Mutations at the interface of a nanobody against a bacterial RelE/StbE family toxin

The target is a type II toxin-antitoxin system mRNA interferase toxin of the RelE/StbE family, from Bacteria.

Target sequence: MIIHVHRRFKKRYVKLSPFLREKIDRVIMLFEQTPFAPSLCNHALVGALKDKRAISVTSDIRIIYEMEGEHAVVLFLDVGRHGQVYK

Starting nanobody: QVQLQESGGGLVQPGGSLRLSCAASGRTLSIFNMGWFRQAPGKGREFVASINGLDGSTDYTDSVKGRFTISRDNAKNTMYLQMNNLKPEDTATYYCARGGLGLGELREENVHHWGQGTQVTVSS

Predicted starting complex, target first:
């Protein structure tokens, strides 16, 4: 799996608390090994975000990503609160 | 399964130079906090140098400042440690380390993946 990070993801990530950044880092590690692990709640998005997917960091914090070749290449697009990243 | 592979260790005389390399096949290094730790016999593993994956900033332990330079080549997915003016106290096993995406210090407790180590011996 080759991982890229969008500028928007980076910008939002650096503004999050140290606690949330550590959780995101561990979620990304789990995602690298097992992208469909149950705790990630990985699911396809619809509407304006069709062809994108989401994984859960907390009950409220999500990572939005896109992929090629069944997770051969992954781009993390955005991270933040549910209401921020699903618009 | 991130597999980190160090290379470039060896035996050198005091004042000599070595360049260590750390590579991972099929895995991205460039966006992660990367660094080097070292462990002398009978000692704990200590931080040597780090390069931040998000902004490229570097950090060094005081005893190596001005002598060691950490860098990376994103096209080769490889991190380097250039070690100049080596001293007997630099003798240790050197470990490549990958942490998370965070902005904090790279510390042993927040390293997620380690290499197997490469030996550096500085002796006359």
């Amino acid at each position: 799996m080759i991982i890229h990070v969008h500028r928007r993801f980076k910008k939002r990530y650096v503004k999050l608390s140290p606690f949330l950044r550590e959780k995101i880092d561990r979620v990304i590690m789990l995602f690298e090994q097992t992208p469909f692990a149950p705790s990630l709640c990985n699911h396809a998005l619809v509407g304006a975000l069709k062809d994108k997917r989401a994984i859960s960091v907390t009950s409220d914090i999500r990572i939005i990503y896109e992929m090629e070749g069944e997770h051969a290449v992954v781009l993390f697009l955005d991270v933040g609160r549910h209401g921020q990243v699903y618009k | 399964q991130v597999q980190l592979q160090e290379s470039g260790g060896g035996l050198v005389q005091p004042g000599g130079s070595l360049r260590l390399s750390c590579a991972a096949s099929g895995r991205t290094l460039s966006i992660f906090n990367m660094g080097w730790f070292r462990q002398a016999p009978g000692k704990g593993r200590e931080f040597v140098a780090s390069i931040n994956g998000l902004d490229g900033s570097t950090d060094y332990t005081d005893s190596v400042k001005g002598r060691f330079t950490i860098s990376r080549d994103n096209a080769k997915n490889t991190m380097y440690l250039q070690m100049n003016n080596l001293k007997p106290e630099d003798t240790a096993t050197y470990y490549c380390a990958r942490g998370g995406l965070g902005l904090g210090e790279l510390r042993e407790e927040n390293v997620h993946h380690w290499g197997q180590g490469t030996q550096v011996t500085v002796s006359s």

Residues are numbered sequentially along each chain as shown. Structures and binding effects alike were computed, not measured: every statement about affinity rests on how a structure prediction model scored the interface.

The first mutant carried Asn110Arg, in CDR3 of the nanobody. The mutation was predicted to leave a stronger binder than the starting design, and it became the incumbent. Asn110 had no steady contact with the target. Arg110 packed against the target's Glu22 and formed a salt bridge with it, and the backbone of the binder's Gly102 gained a hydrogen bond to Asp25. The likely reason is charge: a positive side chain now faced a negative one.

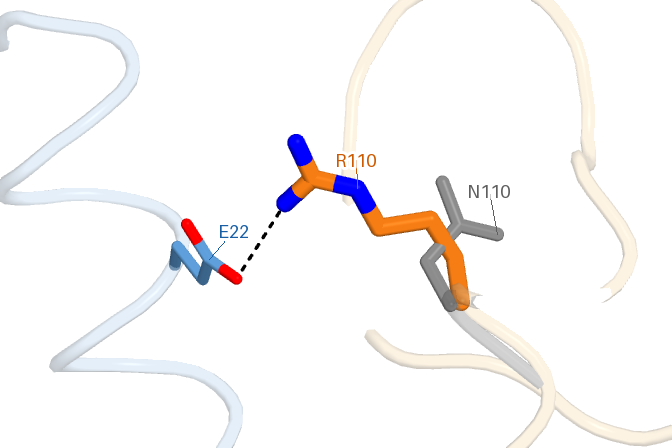
Close-up of Asn110Arg, with the old side chain in gray, the new one in orange and the target's Glu22 in blue. The close-ups each come from a single predicted structure, whose polar contacts are dashed; the discussion ignores those that don't recur across predictions.

Next came His112Asn, also in CDR3. The Asn112 variant was predicted to bind less strongly than the incumbent, so His112 stayed. In the incumbent, His112 packed on the target's Asp25 and Met29, both on a helix. Asn112 kept only the contact with Met29. Asparagine is smaller than histidine and has no aromatic ring, so it probably offered too little surface to cover this part of the helix.

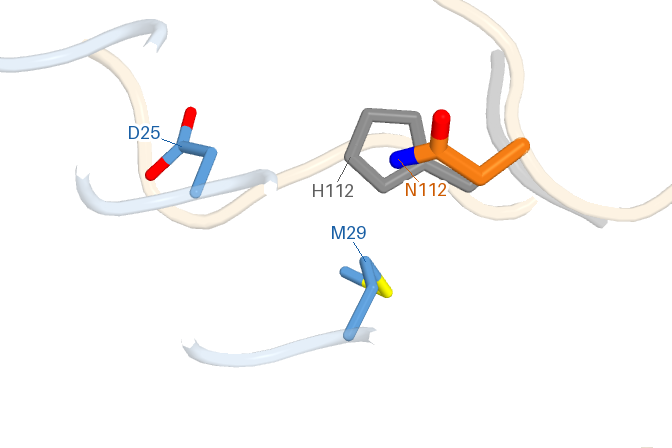
Close-up of His112Asn, with the target's Asp25 and Met29 drawn.

Phe32Leu changed a CDR1 residue. For the Leu32 variant, the predicted binding affinity declined sharply, and the incumbent kept its phenylalanine. Phe32 had packed on Ile28 of the target, one greasy side chain against another. With leucine the model did not settle on a pose it could trust, so the new contacts cannot be read. Leucine is still hydrophobic, which suggests that the size and flat aromatic face of phenylalanine mattered here, not greasiness alone.

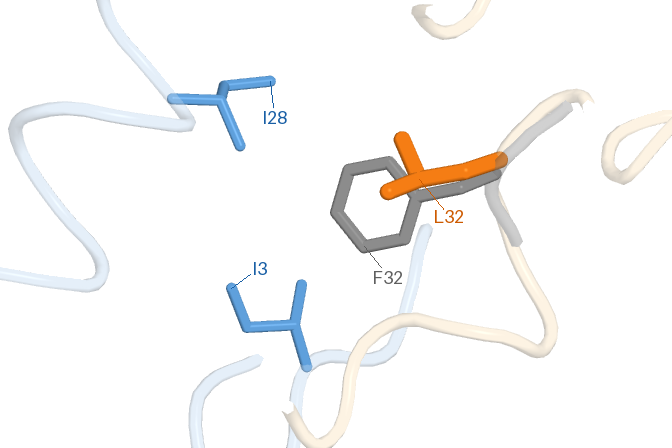
Close-up of Phe32Leu, with the target's Ile3 and Ile28 drawn.

Gly26Ser put a small polar side chain at the start of CDR1. With this variant, predicted affinity decreased relative to the incumbent, and Gly26 was retained. The backbone of Gly26 had been hydrogen-bonded to the backbone of the target's Met1. That bond disappeared, and the Ser26 side chain bonded to Glu32 instead. Nearby, the Thr28 side chain gave up its hydrogen bond to the backbone of Ile3 for one to Glu32, Arg27 came to pack on Ile2, and Gly102 lost its bond to Asp25. Even a small side chain may take up room that this close backbone contact needs.

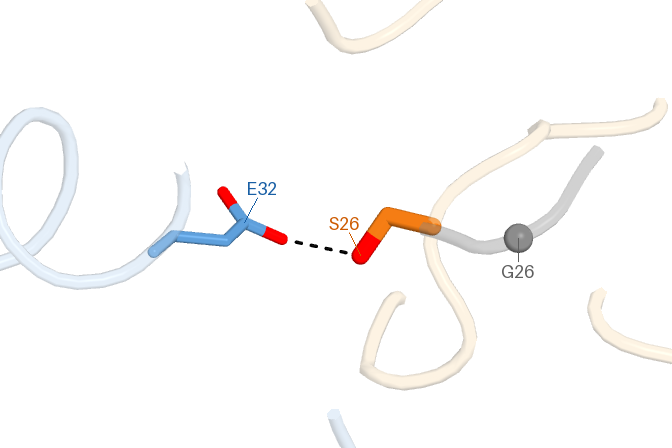
Close-up of Gly26Ser, with the old binder laid onto the new pose and the target's Glu32 drawn.

The next mutant carried Ile31Leu, in CDR1. The mutation was predicted to leave a much weaker binder, and the incumbent was unchanged. Ile31 had packed on Ile3 and Val5, which lie on a strand of the target. The prediction for Leu31 gave no pose firm enough to say what replaced those contacts. The two side chains have the same number of atoms and are equally nonpolar, so shape is the likeliest difference: isoleucine branches right beside the backbone, leucine one carbon further out.

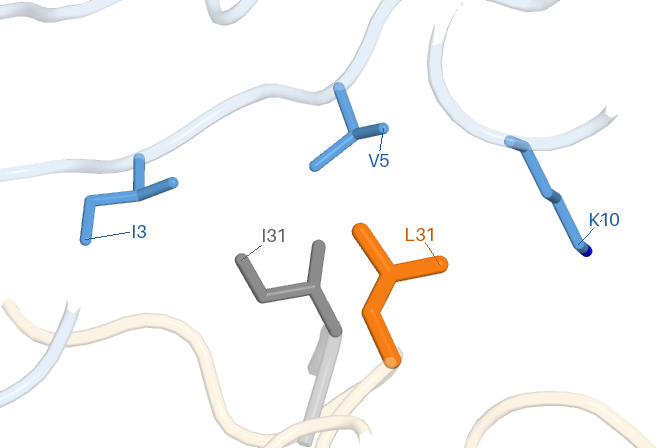
Close-up of Ile31Leu, with the target's Ile3, Val5 and Lys10 drawn.

Leu101Val shortened a side chain in CDR3. The Val101 variant was predicted to bind far less strongly, and Leu101 stayed in the incumbent. Leu101 had packed on Phe9, Tyr13 and Ile28 of the target, while its backbone was hydrogen-bonded to Asp25. Val101 packed only on Ile28, though its backbone now bonded to both Tyr13 and Asp25. The neighboring Gly102 lost its own backbone bonds to those two residues, and Arg27 gained a bond to the backbone of Glu32. Valine was probably too short to cover the greasy surface that leucine had covered.

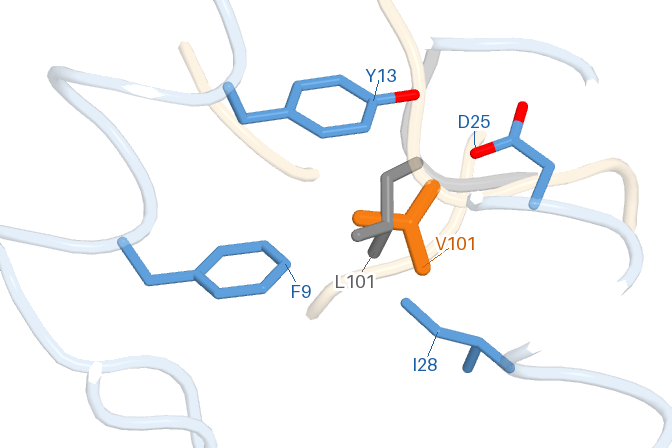
Close-up of Leu101Val, with the target's Phe9, Tyr13, Asp25 and Ile28 drawn.

Thr28Ser removed one methyl group from a CDR1 side chain. For the Ser28 variant, the predicted binding affinity declined, so the incumbent kept threonine. The side chain of Thr28 both hydrogen-bonded to the backbone of Ile3 and packed against that residue. Ser28 kept the hydrogen bond but lost the packing, as expected without the methyl group. In CDR3, Gly102 lost its bond to Asp25 and Arg110 no longer packed on Glu22, so the missing methyl may not be the whole story.

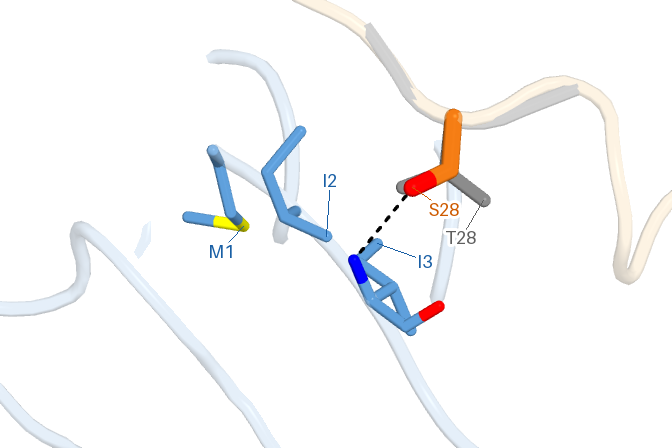
Close-up of Thr28Ser, with the target's Met1, Ile2 and Ile3 drawn.

Thr28Ile went the other way at this position, trading the hydroxyl group for a larger, wholly nonpolar side chain. With this variant, predicted affinity fell far below the incumbent's, and Thr28 was kept. Ile28 of the binder could not make the hydrogen bond to the backbone of the target's Ile3, and it was left with only slight contact with Met1. The backbone bond between Gly26 and Met1 also went, as did the packing of Arg110 on Glu22. The loss of polarity is the simplest explanation, since isoleucine has nothing with which to replace the hydroxyl.

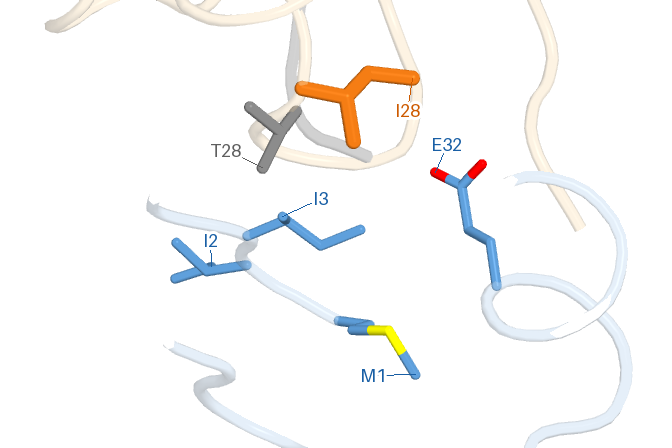
Close-up of Thr28Ile, with the target's Met1, Ile2, Ile3 and Glu32 drawn.

Leu103Pro changed a residue in the middle of CDR3. The mutation was predicted to leave a stronger binder, and Pro103 was carried forward in the new incumbent. The contacts do not explain why. Leu103 had packed on Val14 and Arg21 of the target, and Pro103 kept only Arg21. Leu101 no longer packed on Phe9, Gly102 lost its bond to Asp25, and Arg110 kept its salt bridge with Glu22 but not its packing. One possibility is that proline, a stiff residue, helped to hold the loop in a shape suited to binding.

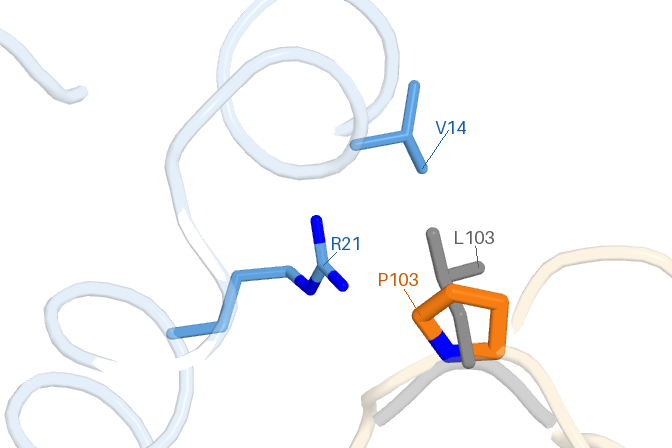
Close-up of Leu103Pro, with the target's Val14 and Arg21 drawn.

Arg110Asn restored the original residue at position 110, now alongside Pro103. The Asn110 variant was predicted to bind less strongly than the incumbent, so Arg110 remained. Its salt bridge with Glu22 was gone, and Asn110 found no steady partner on the target. Asparagine is polar but uncharged, so it could not replace the attraction between opposite charges. The comparison mirrors the earlier one at this position, and arginine came out ahead with either residue at position 103.

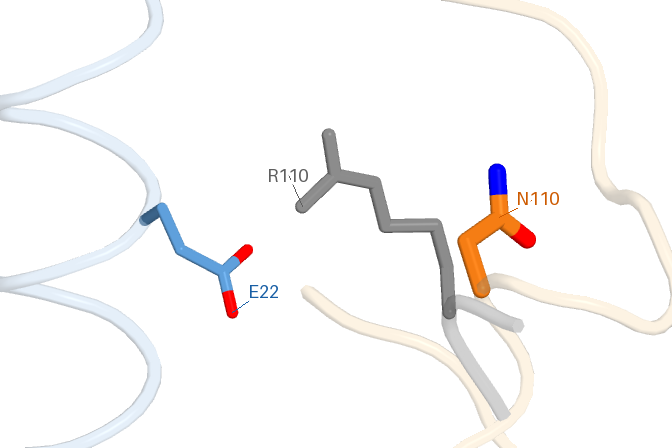
Close-up of Arg110Asn, with the target's Glu22 drawn.

Ile31Val trimmed the CDR1 side chain by one carbon. For the Val31 variant, the predicted binding affinity held steady, and with no gain to carry forward the incumbent kept isoleucine. Val31 still packed on Val5 but no longer on Ile3, which Phe32 now touched instead. Leu101 gained contact with Phe9 and lost it with Ile28. Valine shares isoleucine's branch next to the backbone, which may be why this smaller side chain was tolerated.

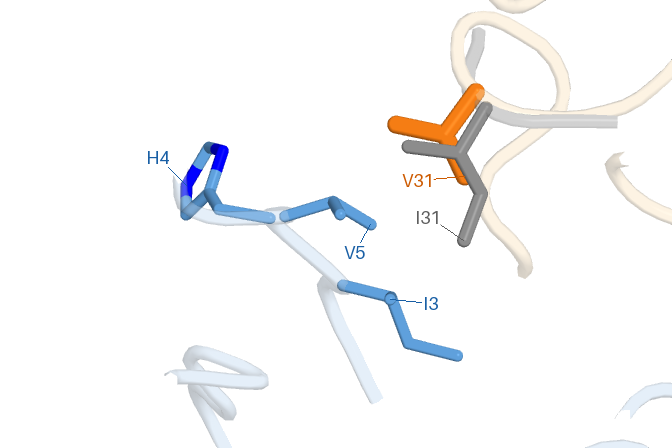
Close-up of Ile31Val, with the target's Ile3, His4 and Val5 drawn.

Arg98Phe replaced a charged residue at the start of CDR3 with an aromatic one. With this variant, predicted affinity dropped far below the incumbent's, and Arg98 stayed. Arg98 had formed a salt bridge with Glu32 of the target, whereas Phe98 made only marginal contact with Met29. Other contacts shifted too: Arg27 came to pack on Gln33, Leu29 on Glu32 and Leu54 on Val5, while Thr28 lost its bond to Ile3, Leu54 its contact with Tyr13 and Leu101 its contact with Ile28. The loss of a positive charge opposite Glu32 probably did most of the harm.

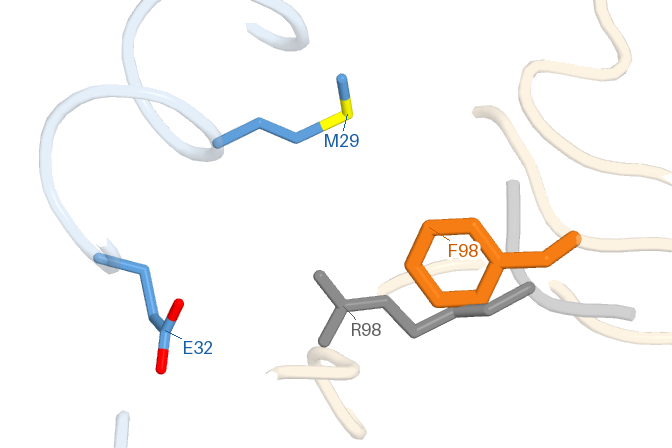
Close-up of Arg98Phe, with the target's Met29 and Glu32 drawn.

Ile31Leu was then made again, this time with Pro103 in place. The mutation was once more predicted to leave a much weaker binder, and Ile31 was kept. Here the pose could be read, and it showed Leu31 packing on Ile3 and Val5 just as Ile31 had, with Leu101 gaining contact with Asp25. The listed contacts therefore do not account for the loss. A poorer fit of leucine's shape remains a reasonable guess, consistent with valine having been tolerated.

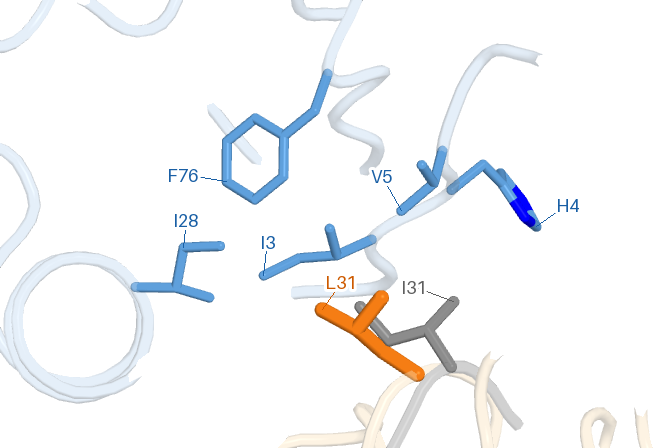
Close-up of Ile31Leu in the later incumbent, with the target's Ile3, His4, Val5, Ile28 and Phe76 drawn.

Gly100Asp introduced a negative charge into CDR3. The Asp100 variant was predicted to bind far less strongly, and the incumbent kept glycine. Gly100 had only grazed Asp25 and Met29. Asp100 packed against Asp25, which set two negative charges side by side, and their repulsion is the likely cause of the decline. Ser30 gained a hydrogen bond to the backbone of Ile3, and Leu101 came to pack on Asp25, but both Phe32 and Leu101 lost their contact with Ile28.

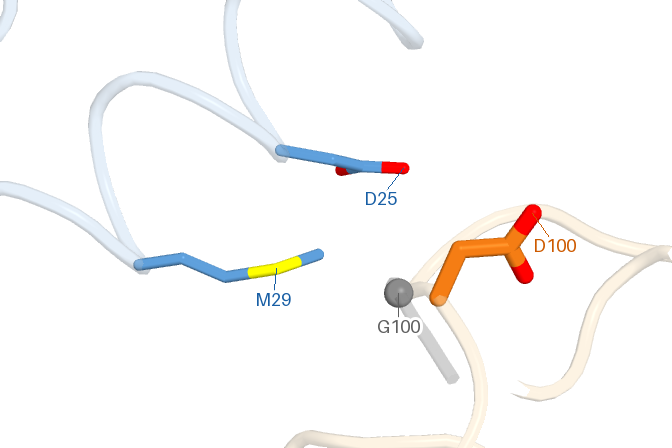
Close-up of Gly100Asp, with the target's Asp25 and Met29 drawn.

His112Ala cut the CDR3 side chain back to a single methyl group. For the Ala112 variant, the predicted binding affinity declined sharply, and His112 stayed. In this incumbent His112 packed on Met29 alone, and Ala112 still touched the same residue. The kind of contact was unchanged, then, but alanine is much smaller than histidine and probably covered far less of the methionine.

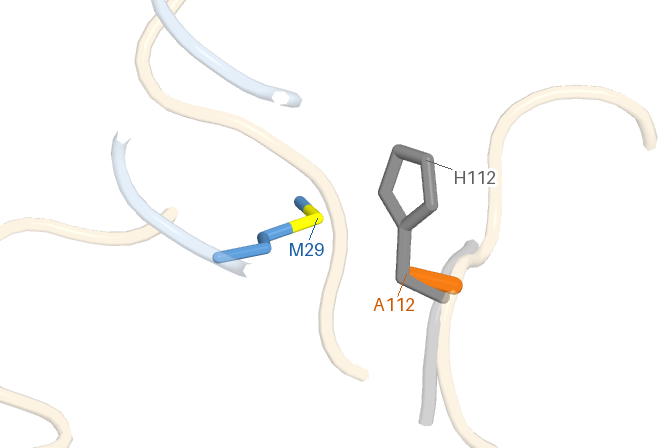
Close-up of His112Ala, with the target's Met29 drawn.

Pro103Thr replaced the proline in CDR3 with a small polar residue. With this variant, predicted affinity decreased relative to the incumbent, so Pro103 remained. Pro103 packed on Arg21 of the target. Thr103 hydrogen-bonded to Arg21 instead, and Gly102 regained its backbone bond to Asp25. More hydrogen bonding did not bring a better prediction, so the contacts again leave the result unexplained. Threonine is more flexible than proline, which would fit the idea that stiffness helps here.

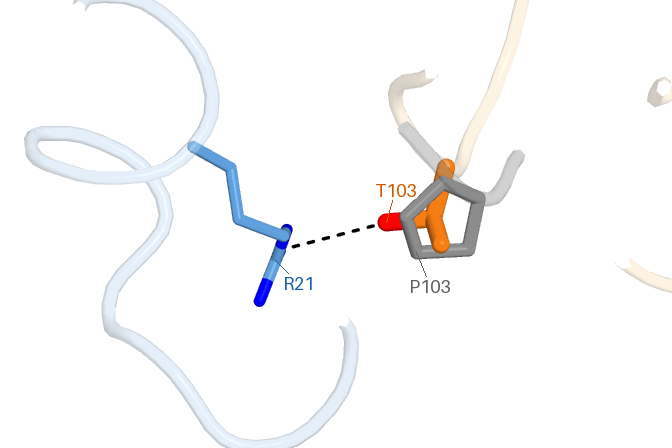
Close-up of Pro103Thr, with the target's Arg21 drawn.

Arg98Glu reversed the charge at position 98. The mutation was predicted to leave a much weaker binder, and the incumbent kept arginine. Arg98 held a salt bridge with Glu32, and a glutamate in its place would set like charges against each other. The model gave no dependable pose for Glu98, so that repulsion is inferred from the charges and not seen in the contacts.

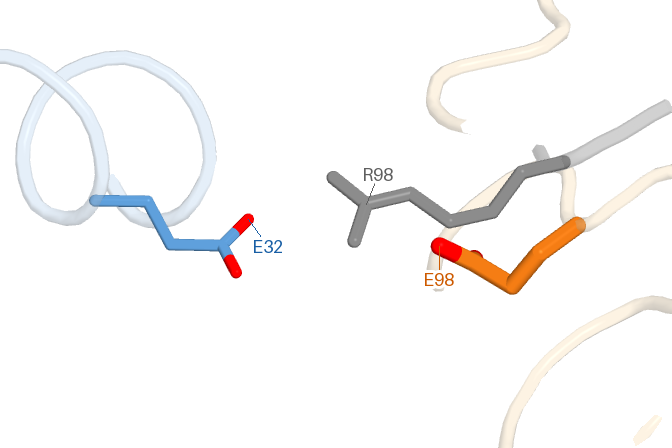
Close-up of Arg98Glu, with the target's Glu32 drawn.

His112Phe placed a larger, nonpolar aromatic ring at position 112. The Phe112 variant was predicted to bind more strongly, and it replaced the incumbent. His112 had packed only on Met29, while Phe112 packed on Asp25, Arg26 and Met29. Leu101 gained contact with Phe9 and lost it with Ile28. The broader hydrophobic ring probably covered this stretch of the target's helix better than histidine did.

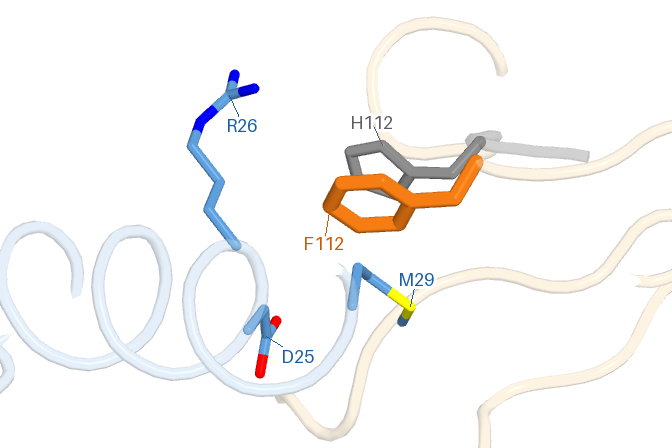
Close-up of His112Phe, with the target's Asp25, Arg26 and Met29 drawn.

The best design overall was this Phe112 variant, which differs from the starting nanobody by Asn110Arg, Leu103Pro and His112Phe. It was predicted to bind much more strongly than the start.

Final nanobody: QVQLQESGGGLVQPGGSLRLSCAASGRTLSIFNMGWFRQAPGKGREFVASINGLDGSTDYTDSVKGRFTISRDNAKNTMYLQMNNLKPEDTATYYCARGGLGPGELREERVFHWGQGTQVTVSS

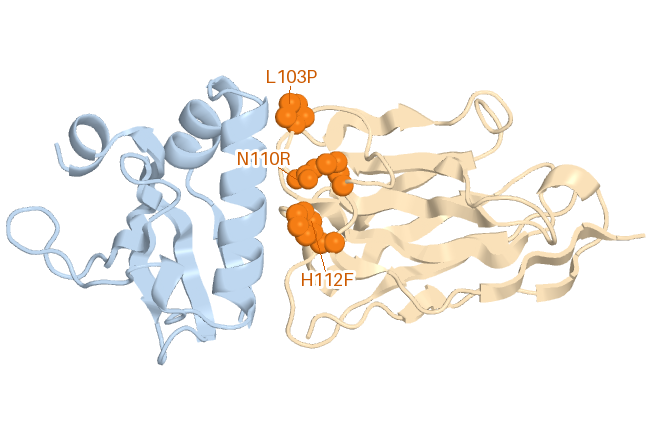
The whole final complex, with the target in pale blue, the binder in pale orange and the side chains that differ from the start shown as orange spheres.

What the predictions favor against this target is a nanobody that matches charge around a hydrophobic center. The target's Glu22 and Glu32 each call for a positive partner, supplied by Arg110 and Arg98. Asparagine was weaker at 110 in the predictions, and both phenylalanine and glutamate were much weaker at 98. Negative charge is best kept away from this acidic surface, including at position 100, where glycine sat close to Asp25 and aspartate did badly.

The greasy contacts were particular about size and shape. Position 101 favored leucine over the shorter valine, and position 32 favored phenylalanine over leucine. Position 31, against the target's strand, accepted isoleucine or valine but not leucine. Position 112 favored a broad aromatic side chain over Met29 and its neighbors: phenylalanine was best, histidine served less well, and asparagine and alanine fell short of histidine.

Near the target's Met1 and Ile3, the predictions favored glycine at 26, which leaves its backbone free to bond, and threonine at 28, which combines a hydrogen bond with a little packing. Serine at 28 lost some of that benefit and isoleucine much more. Proline was preferred to leucine and threonine at 103, though its contacts do not show why, and loop stiffness is only a guess. Leu54 packed on Lys10 and Tyr13 in the final model, but no mutation tested it, so its importance remains open.